Client: The target is a bacterial type II toxin-antitoxin system PemK/MazF family toxin: MKTVNRGEVWMVDTPAGDKPFVVVSNQQRNRSLDTVLCARITTSPKRPSLPSVVPIEDRSGAVVGRVLCDDVLQLDKGQLLRRTAAFAPREMSRICDGLNAALACT

The starting nanobody, numbered sequentially, is: EVQLVESGGGLVQPGGSLRLSCAASGGGISYDIMGWFRQAPGKEREFVAAINRSDGSTAYADSVKGRFTISADNSKNTAYLQMNSLKPEDTAVYYCAKQLLGDYWDWGQGTLVTVSS

Backbone model:
């Protein structure tokens, strides 16, 4: 079974072509099930500035993408084609804040 | 701070070898795909080689296959380009690059490789 970890960015084959998704589900779920929960990543500049839309910045401060925390999907691990990046824990905390903004769990 | 630091360029005779190094600085995101591009005087920048550090897969331009080898040391966050059997047409500024999330490349300052007698 493919190992897929929280914070990893994988390319997924979609009808619109290969697109990046970040794994947001907890590691116990990721190890136990054949599916993971992912948030869509976009490089389009057309997204509005919302708390649930988390910008990804390079070291220069330039925005290289946005995590759409209101666009969460369950994906089969087999749909994850290749890993292309991984977020540090601090960035995953920011993504978690975006998920809370989208879901209002607290 | 410097995101990509190239080293190892210099002057070498035809048939010689050089090894280029590219150290990547850490950040909030770690990018798996690193590579090399080059630009000769008066020419456009061209792809040379790439490696996906997560699985070791590689790609090469036809002009360098069999002579150049890309590799990575993930413990050092560094990619290497071993260049053998160098020819004068390999003379260029070599840029280390990383592939960003939108399939765009970001690259460093470059290191000059000159192949001449």

Consultant: Every structure and binding effect here is a computed prediction, not a measurement.

Client: The first candidate puts valine in place of Gly27 and phenylalanine in place of Asp32, both in the nanobody's CDR1. I claim it is the better binder. Agree or disagree?

Consultant: Agree, it is predicted to bind better, and both substitutions carry forward. Phe32 gives up a salt bridge to target Arg83 but keeps the backbone pairing with Thr84 and lies along the strand from Arg83 to Ala86. Val27 makes no lasting contact. The broader packing may help, though neither substitution is tested alone.

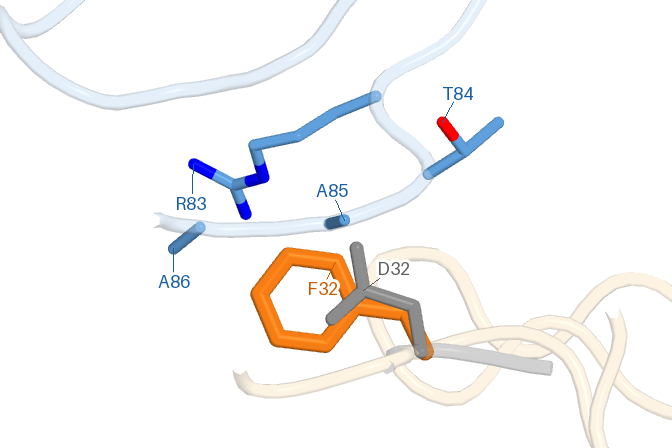
Phenylalanine in place of Asp32 beside target Arg83 to Ala86, with the old side chain gray, the new orange and the target blue. Each close-up shows one of several predicted models, with close polar atoms joined by dashes; the discussion ignores those that don't recur across predictions.

Client: Do we gain affinity with tryptophan in place of Phe32, plus asparagine in place of Asp103 and tryptophan in place of Tyr104 in CDR3?

Consultant: No, predicted affinity falls. Trp32 no longer rests against target Arg83 or Ala86, Trp104 loses tyrosine's contact with target Thr43, and Asn103 only grazes the surface. The larger rings seem to fit less well.

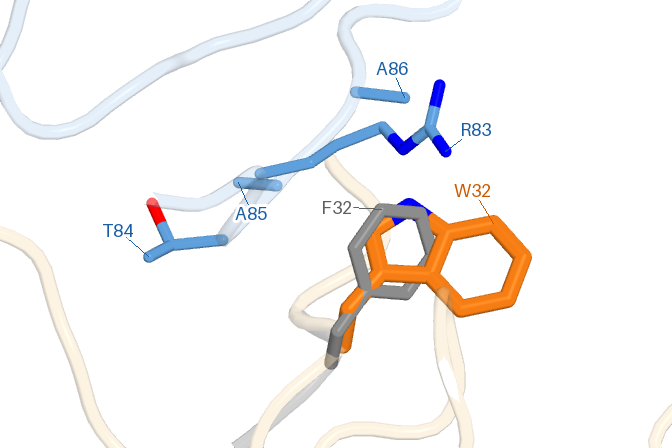
Tryptophan in place of Phe32, with target Arg83 to Ala86.

Client: Would serine in place of Ile29, glutamate in place of Phe32 and glycine in place of Asp103 improve our hit?

Consultant: No, the prediction is a large setback, with no reliable binding arrangement. Ile29 ordinarily leans on target Phe87 and Glu91, and Phe32 covers the strand. Removing both hydrophobic side chains may cost too much.

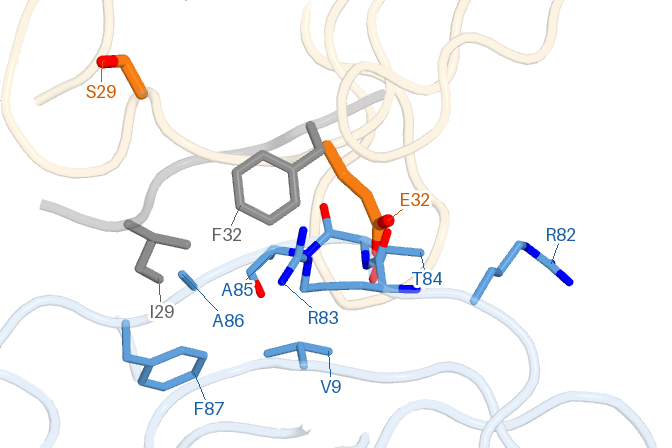
Glutamate in place of Phe32 and serine in place of Ile29, overlaid on the earlier pose near target Arg82 to Phe87.

Client: True or false: valine in place of Ile33, in CDR1, changes binding very little.

Consultant: True, by the prediction. Valine is a carbon smaller but still sits against target Thr84, which apparently suffices even though the nanobody's Tyr31 slips off target Ala85. We keep Ile33.

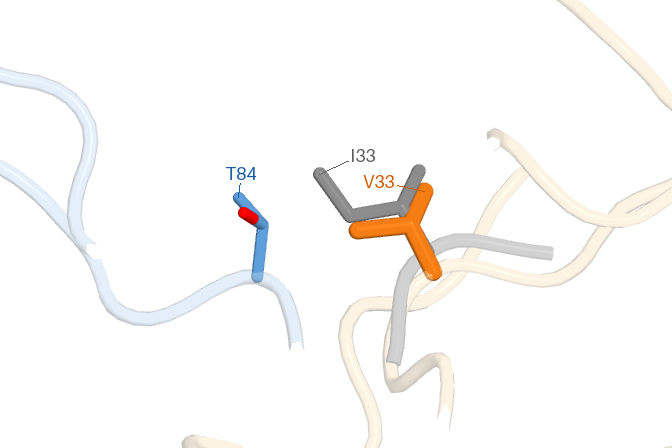
Valine in place of Ile33, with target Thr84.

Client: Take proline in place of Ser30, arginine in place of Ser54 in CDR2, and aspartate in place of Gly102. I claim this beats the best design so far. Agree?

Consultant: Disagree; modelled binding is far worse, and the complex is too uncertain to read. Ser30 pairs its backbone with target Ala86, which proline, lacking an amide hydrogen, could disrupt. Arg54 would also bring positive charge near target Arg83, and Asp102 could crowd target Pro20 and Thr43.

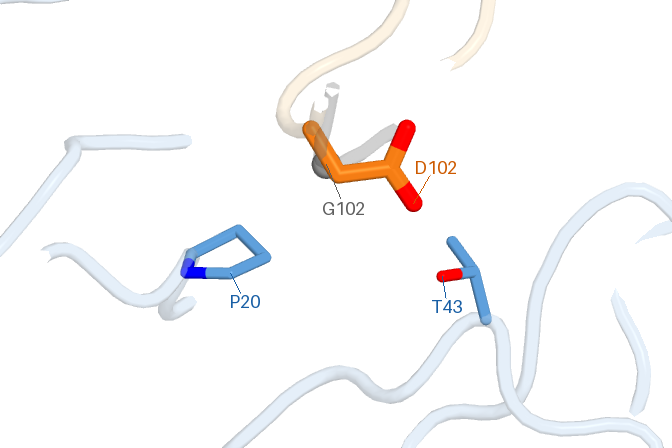
Aspartate in place of Gly102, overlaid on the earlier pose with target Pro20 and Thr43.

Client: Does affinity rise with leucine in place of Ser30, isoleucine in place of Phe32 and tyrosine in place of Leu101?

Consultant: No, it is predicted to drop sharply, with no trustworthy placement on the target. Leu101 normally nestles against target Val9, Ile41 and Ile56. A rigid, polar-tipped tyrosine may suit that hydrophobic patch poorly, though either CDR1 substitution could be responsible.

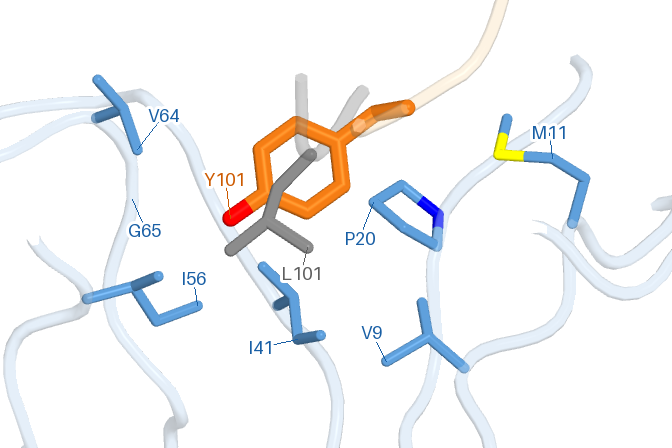
Tyrosine in place of Leu101, with target residues including Val9, Ile41 and Ile56.

Client: Would leucine in place of Phe32, by itself, improve our hit?

Consultant: No, it is a large predicted setback. Leucine retains contact with target Arg83 to Ala85 but misses Ala86. Other contacts rearrange, and the nanobody's Ser54 loses its hydrogen bond to target Arg83. These shifts hardly explain so large a drop, but hydrophobicity alone seems insufficient here.

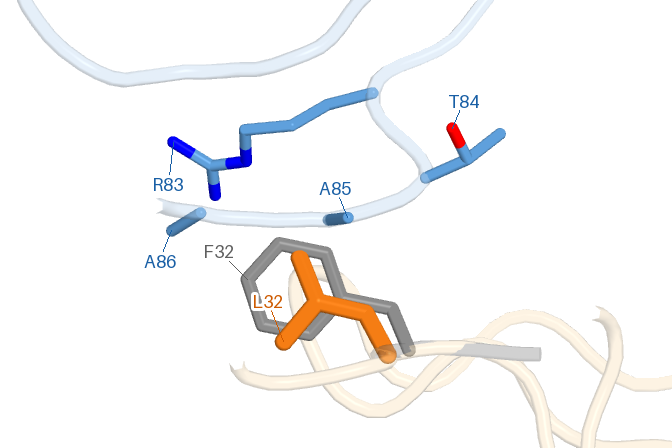
Leucine in place of Phe32, with target Arg83 to Ala86.

Client: True or false: tyrosine in place of Ser30, methionine in place of Leu101 and isoleucine in place of Gly102 change binding very little.

Consultant: False; computed binding deteriorates. Tyr30 preserves the backbone pairing and Ile102 reaches target Met11, but Met101 trades target Val9 and Ile56 for Pro20 and Thr43. CDR1 also loses packing on target Ala85 and Ala86, so the bulkier CDR3 may be unsettling its neighbor.

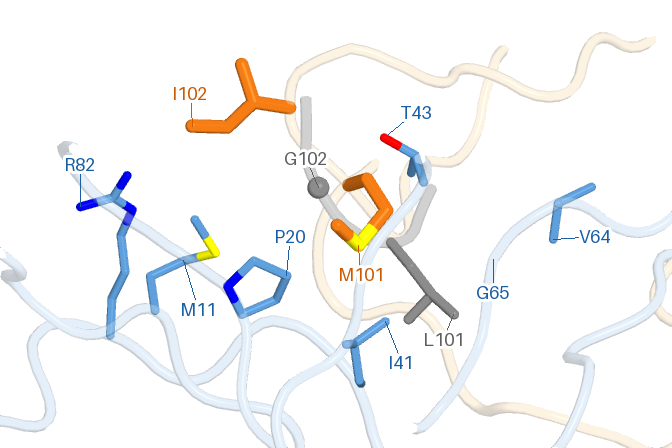
Methionine in place of Leu101 and isoleucine in place of Gly102, with target residues including Met11, Pro20, Ile41 and Thr43.

Client: I claim that methionine in place of Ile29, histidine in place of Ser30 and serine in place of Leu101 make a better binder. Agree?

Consultant: Disagree; it is expected to bind worse. His30 keeps the backbone bond, while Met29 holds target Phe87 but loses Glu91. Ser101 meets only target Pro20, and is probably too small and polar for the patch leucine covers.

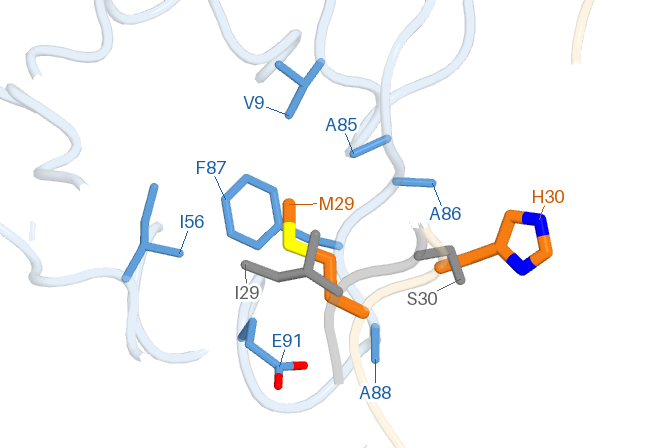
Methionine in place of Ile29 and histidine in place of Ser30, with target residues including Ala86, Phe87 and Glu91.

Client: Is there an affinity gain from valine in place of Ile33 with isoleucine in place of Leu101?

Consultant: No, predicted affinity is about unchanged. Val33 again meets target Thr84, and Ile101 keeps target Ile41 while exchanging Val9 and Ile56 for Pro20 and Phe87. A similarly sized aliphatic side chain seems acceptable, but neither substitution is kept.

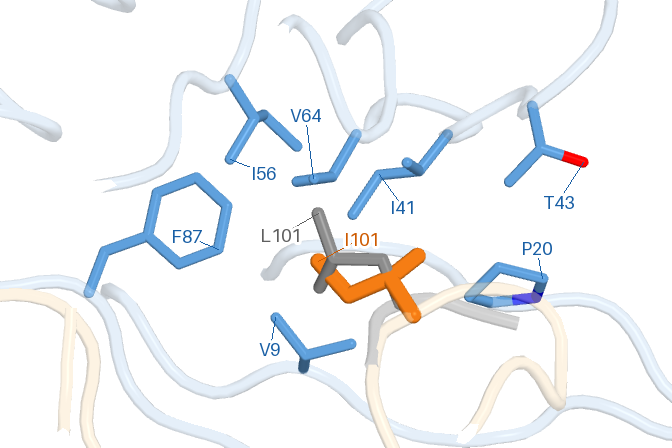
Isoleucine in place of Leu101, with target residues including Pro20, Ile41, Ile56 and Phe87.

Client: Would isoleucine in place of Tyr31 and alanine in place of Ser54 improve on the best design so far?

Consultant: No, the model shows a large setback. Tyr31 rests on target Ala85, whereas isoleucine only brushes it, suggesting that a ring's reach matters. Ala54 still touches target Arg83 but has no hydroxyl to bond with its backbone.

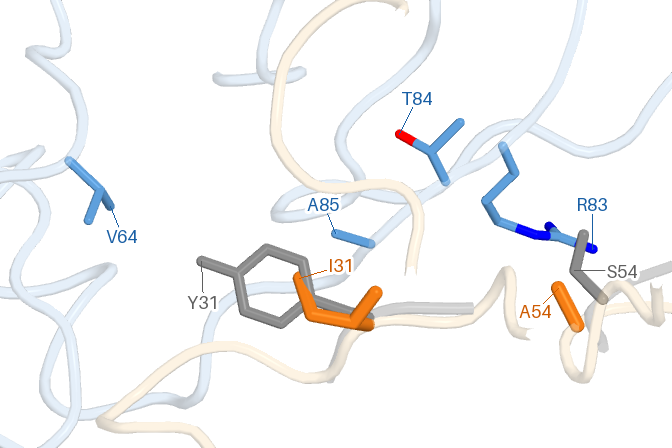
Isoleucine in place of Tyr31 and alanine in place of Ser54, with target Val64 and Arg83 to Ala85.

Client: True or false: tryptophan in place of Ser30 and methionine in place of Tyr31 make little difference.

Consultant: False; predicted binding deteriorates greatly, and no dependable pose emerges. Both positions lie against target Ala85 and Ala86. Losing the ring at 31 is again a suspect, as is the added bulk at 30.

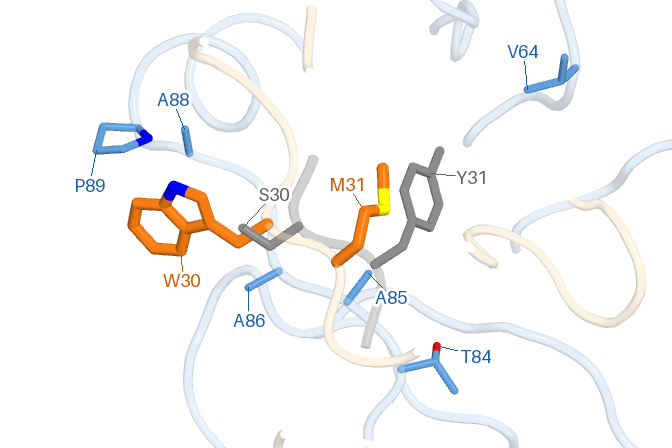
Tryptophan in place of Ser30 and methionine in place of Tyr31, with target residues including Ala85 and Ala86.

Client: I claim serine in place of Ile33 gives a better binder. Agree?

Consultant: Disagree; it is predicted to bind worse. Serine scarcely reaches target Thr84, which both isoleucine and valine contact. The position appears to prefer a branched hydrophobic side chain.

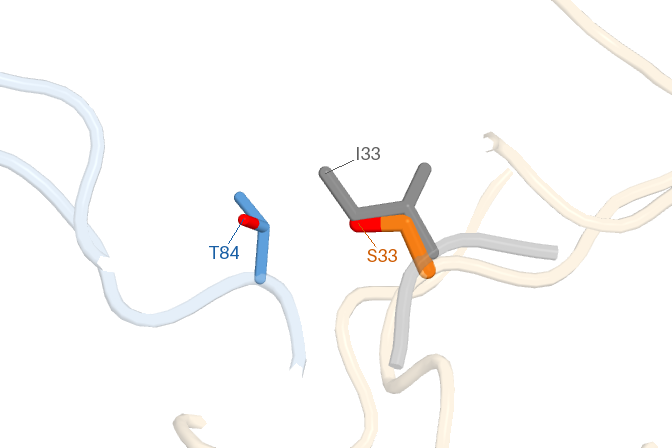
Serine in place of Ile33, with target Thr84.

Client: Do histidine in place of Ser30, threonine in place of Phe32 and tryptophan in place of Leu101 raise affinity?

Consultant: No, computed affinity falls steeply, with no credible docking. Threonine cannot cover the target strand as Phe32 does, and tryptophan may overfill the patch around target Ile41. Their effects cannot be separated from histidine's.

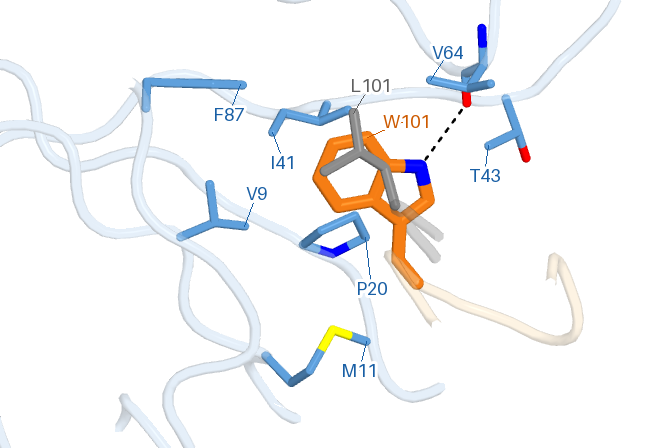
Tryptophan in place of Leu101, with target residues including Val9, Pro20 and Ile41.

Client: Would tryptophan in place of Tyr31 improve our hit?

Consultant: Yes, it is a predicted improvement, and we keep it. The larger ring stays on target Ala85 and also reaches Ile56, plausibly burying more hydrophobic surface. In CDR3, Leu101 gains target Thr43 and Val64, while Tyr104 leaves Thr43 and hydrogen-bonds to target Asp58.

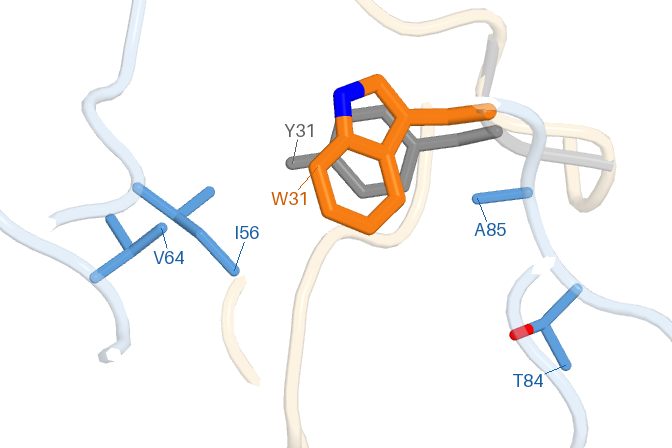
Tryptophan in place of Tyr31, with target Ile56, Val64, Thr84 and Ala85.

Client: True or false: aspartate in place of Phe32, valine in place of Met34 and lysine in place of Tyr104 change binding very little.

Consultant: False; modelled binding improves, and all three carry forward. The returning Asp32 restores the salt bridge with target Arg83 and hydrogen bonds to the backbone of Thr84 and Ala85. Lys104 keeps target Val64 but loses Asp58, and position 34 stays off the target. Trp31 loses target Ile56, and Ile33 loses Thr84. Aspartate's polar bonds may outweigh these losses, but its share is not isolated.

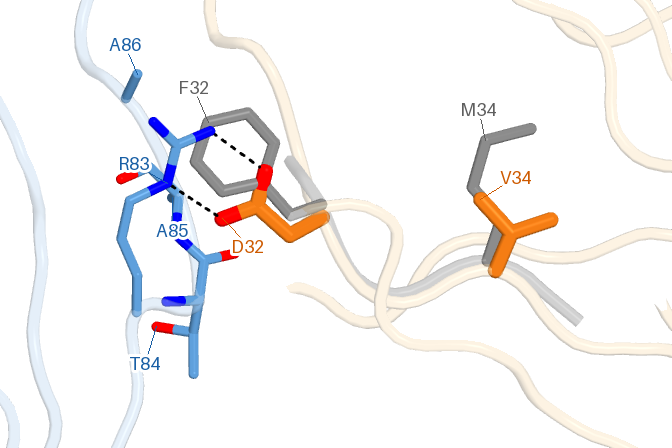
Aspartate in place of Phe32 and valine in place of Met34, with target Arg83 to Ala86.

Client: I claim valine in place of Ser30, histidine in place of Ser54 and methionine in place of Leu100 beat the best design so far. Agree?

Consultant: Agree, predicted binding is better, so all three stay. Val30 maintains the backbone pairing with target Ala86. His54 gives up serine's hydrogen bond but lies against target Trp10 as well as Arg83. Met100 settles onto target Asp58 and Val64, which leucine only skims, and Lys104 gains a bond to target Val63's backbone. The added packing is a likely contributor.

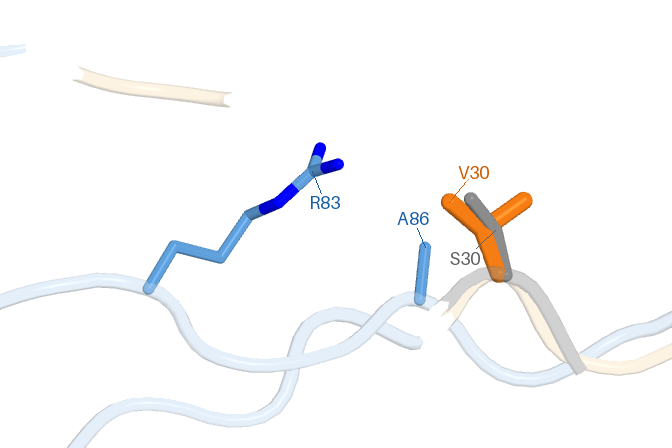
Valine in place of Ser30, with target Arg83 and Ala86.

Client: Which design is best overall?

Consultant: That one, predicted to bind far better than the start, with a confidently modelled interface: EVQLVESGGGLVQPGGSLRLSCAASGVGIVWDIVGWFRQAPGKEREFVAAINRHDGSTAYADSVKGRFTISADNSKNTAYLQMNSLKPEDTAVYYCAKQMLGDKWDWGQGTLVTVSS

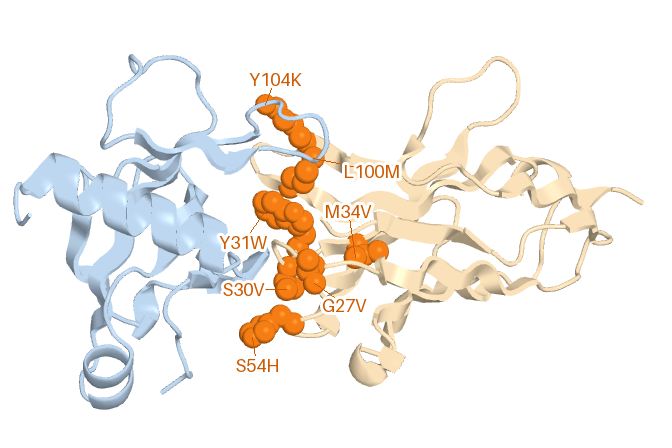
The final complex, target pale blue and nanobody pale orange, with side chains that differ from the start as orange spheres.

Client: What does this target want from a binder?

Consultant: The predictions favor a CDR1 whose backbone pairs, at positions 30 and 32, with target Ala86 and Thr84. Around that pairing, they favor isoleucine at 29 against target Phe87, a large aromatic at 31 over Ala85, and isoleucine or valine at 33. Position 32 does well with aspartate bridging to target Arg83 or phenylalanine covering the strand.

In CDR2, histidine at 54 suits target Trp10 and Arg83. In CDR3, the predictions favor leucine or isoleucine at 101 near target Ile41, with Met100 and Lys104 against target Val64, while Asp106 forms a salt bridge with target Arg59. Apart from Trp31, the retained substitutions are supported only in groups.

The clearest predicted substitutions to avoid are leucine at 32 and serine at 33. On evidence from combined substitutions, also be wary of proline at 30, losing the ring at 31, and aromatics or serine at 101.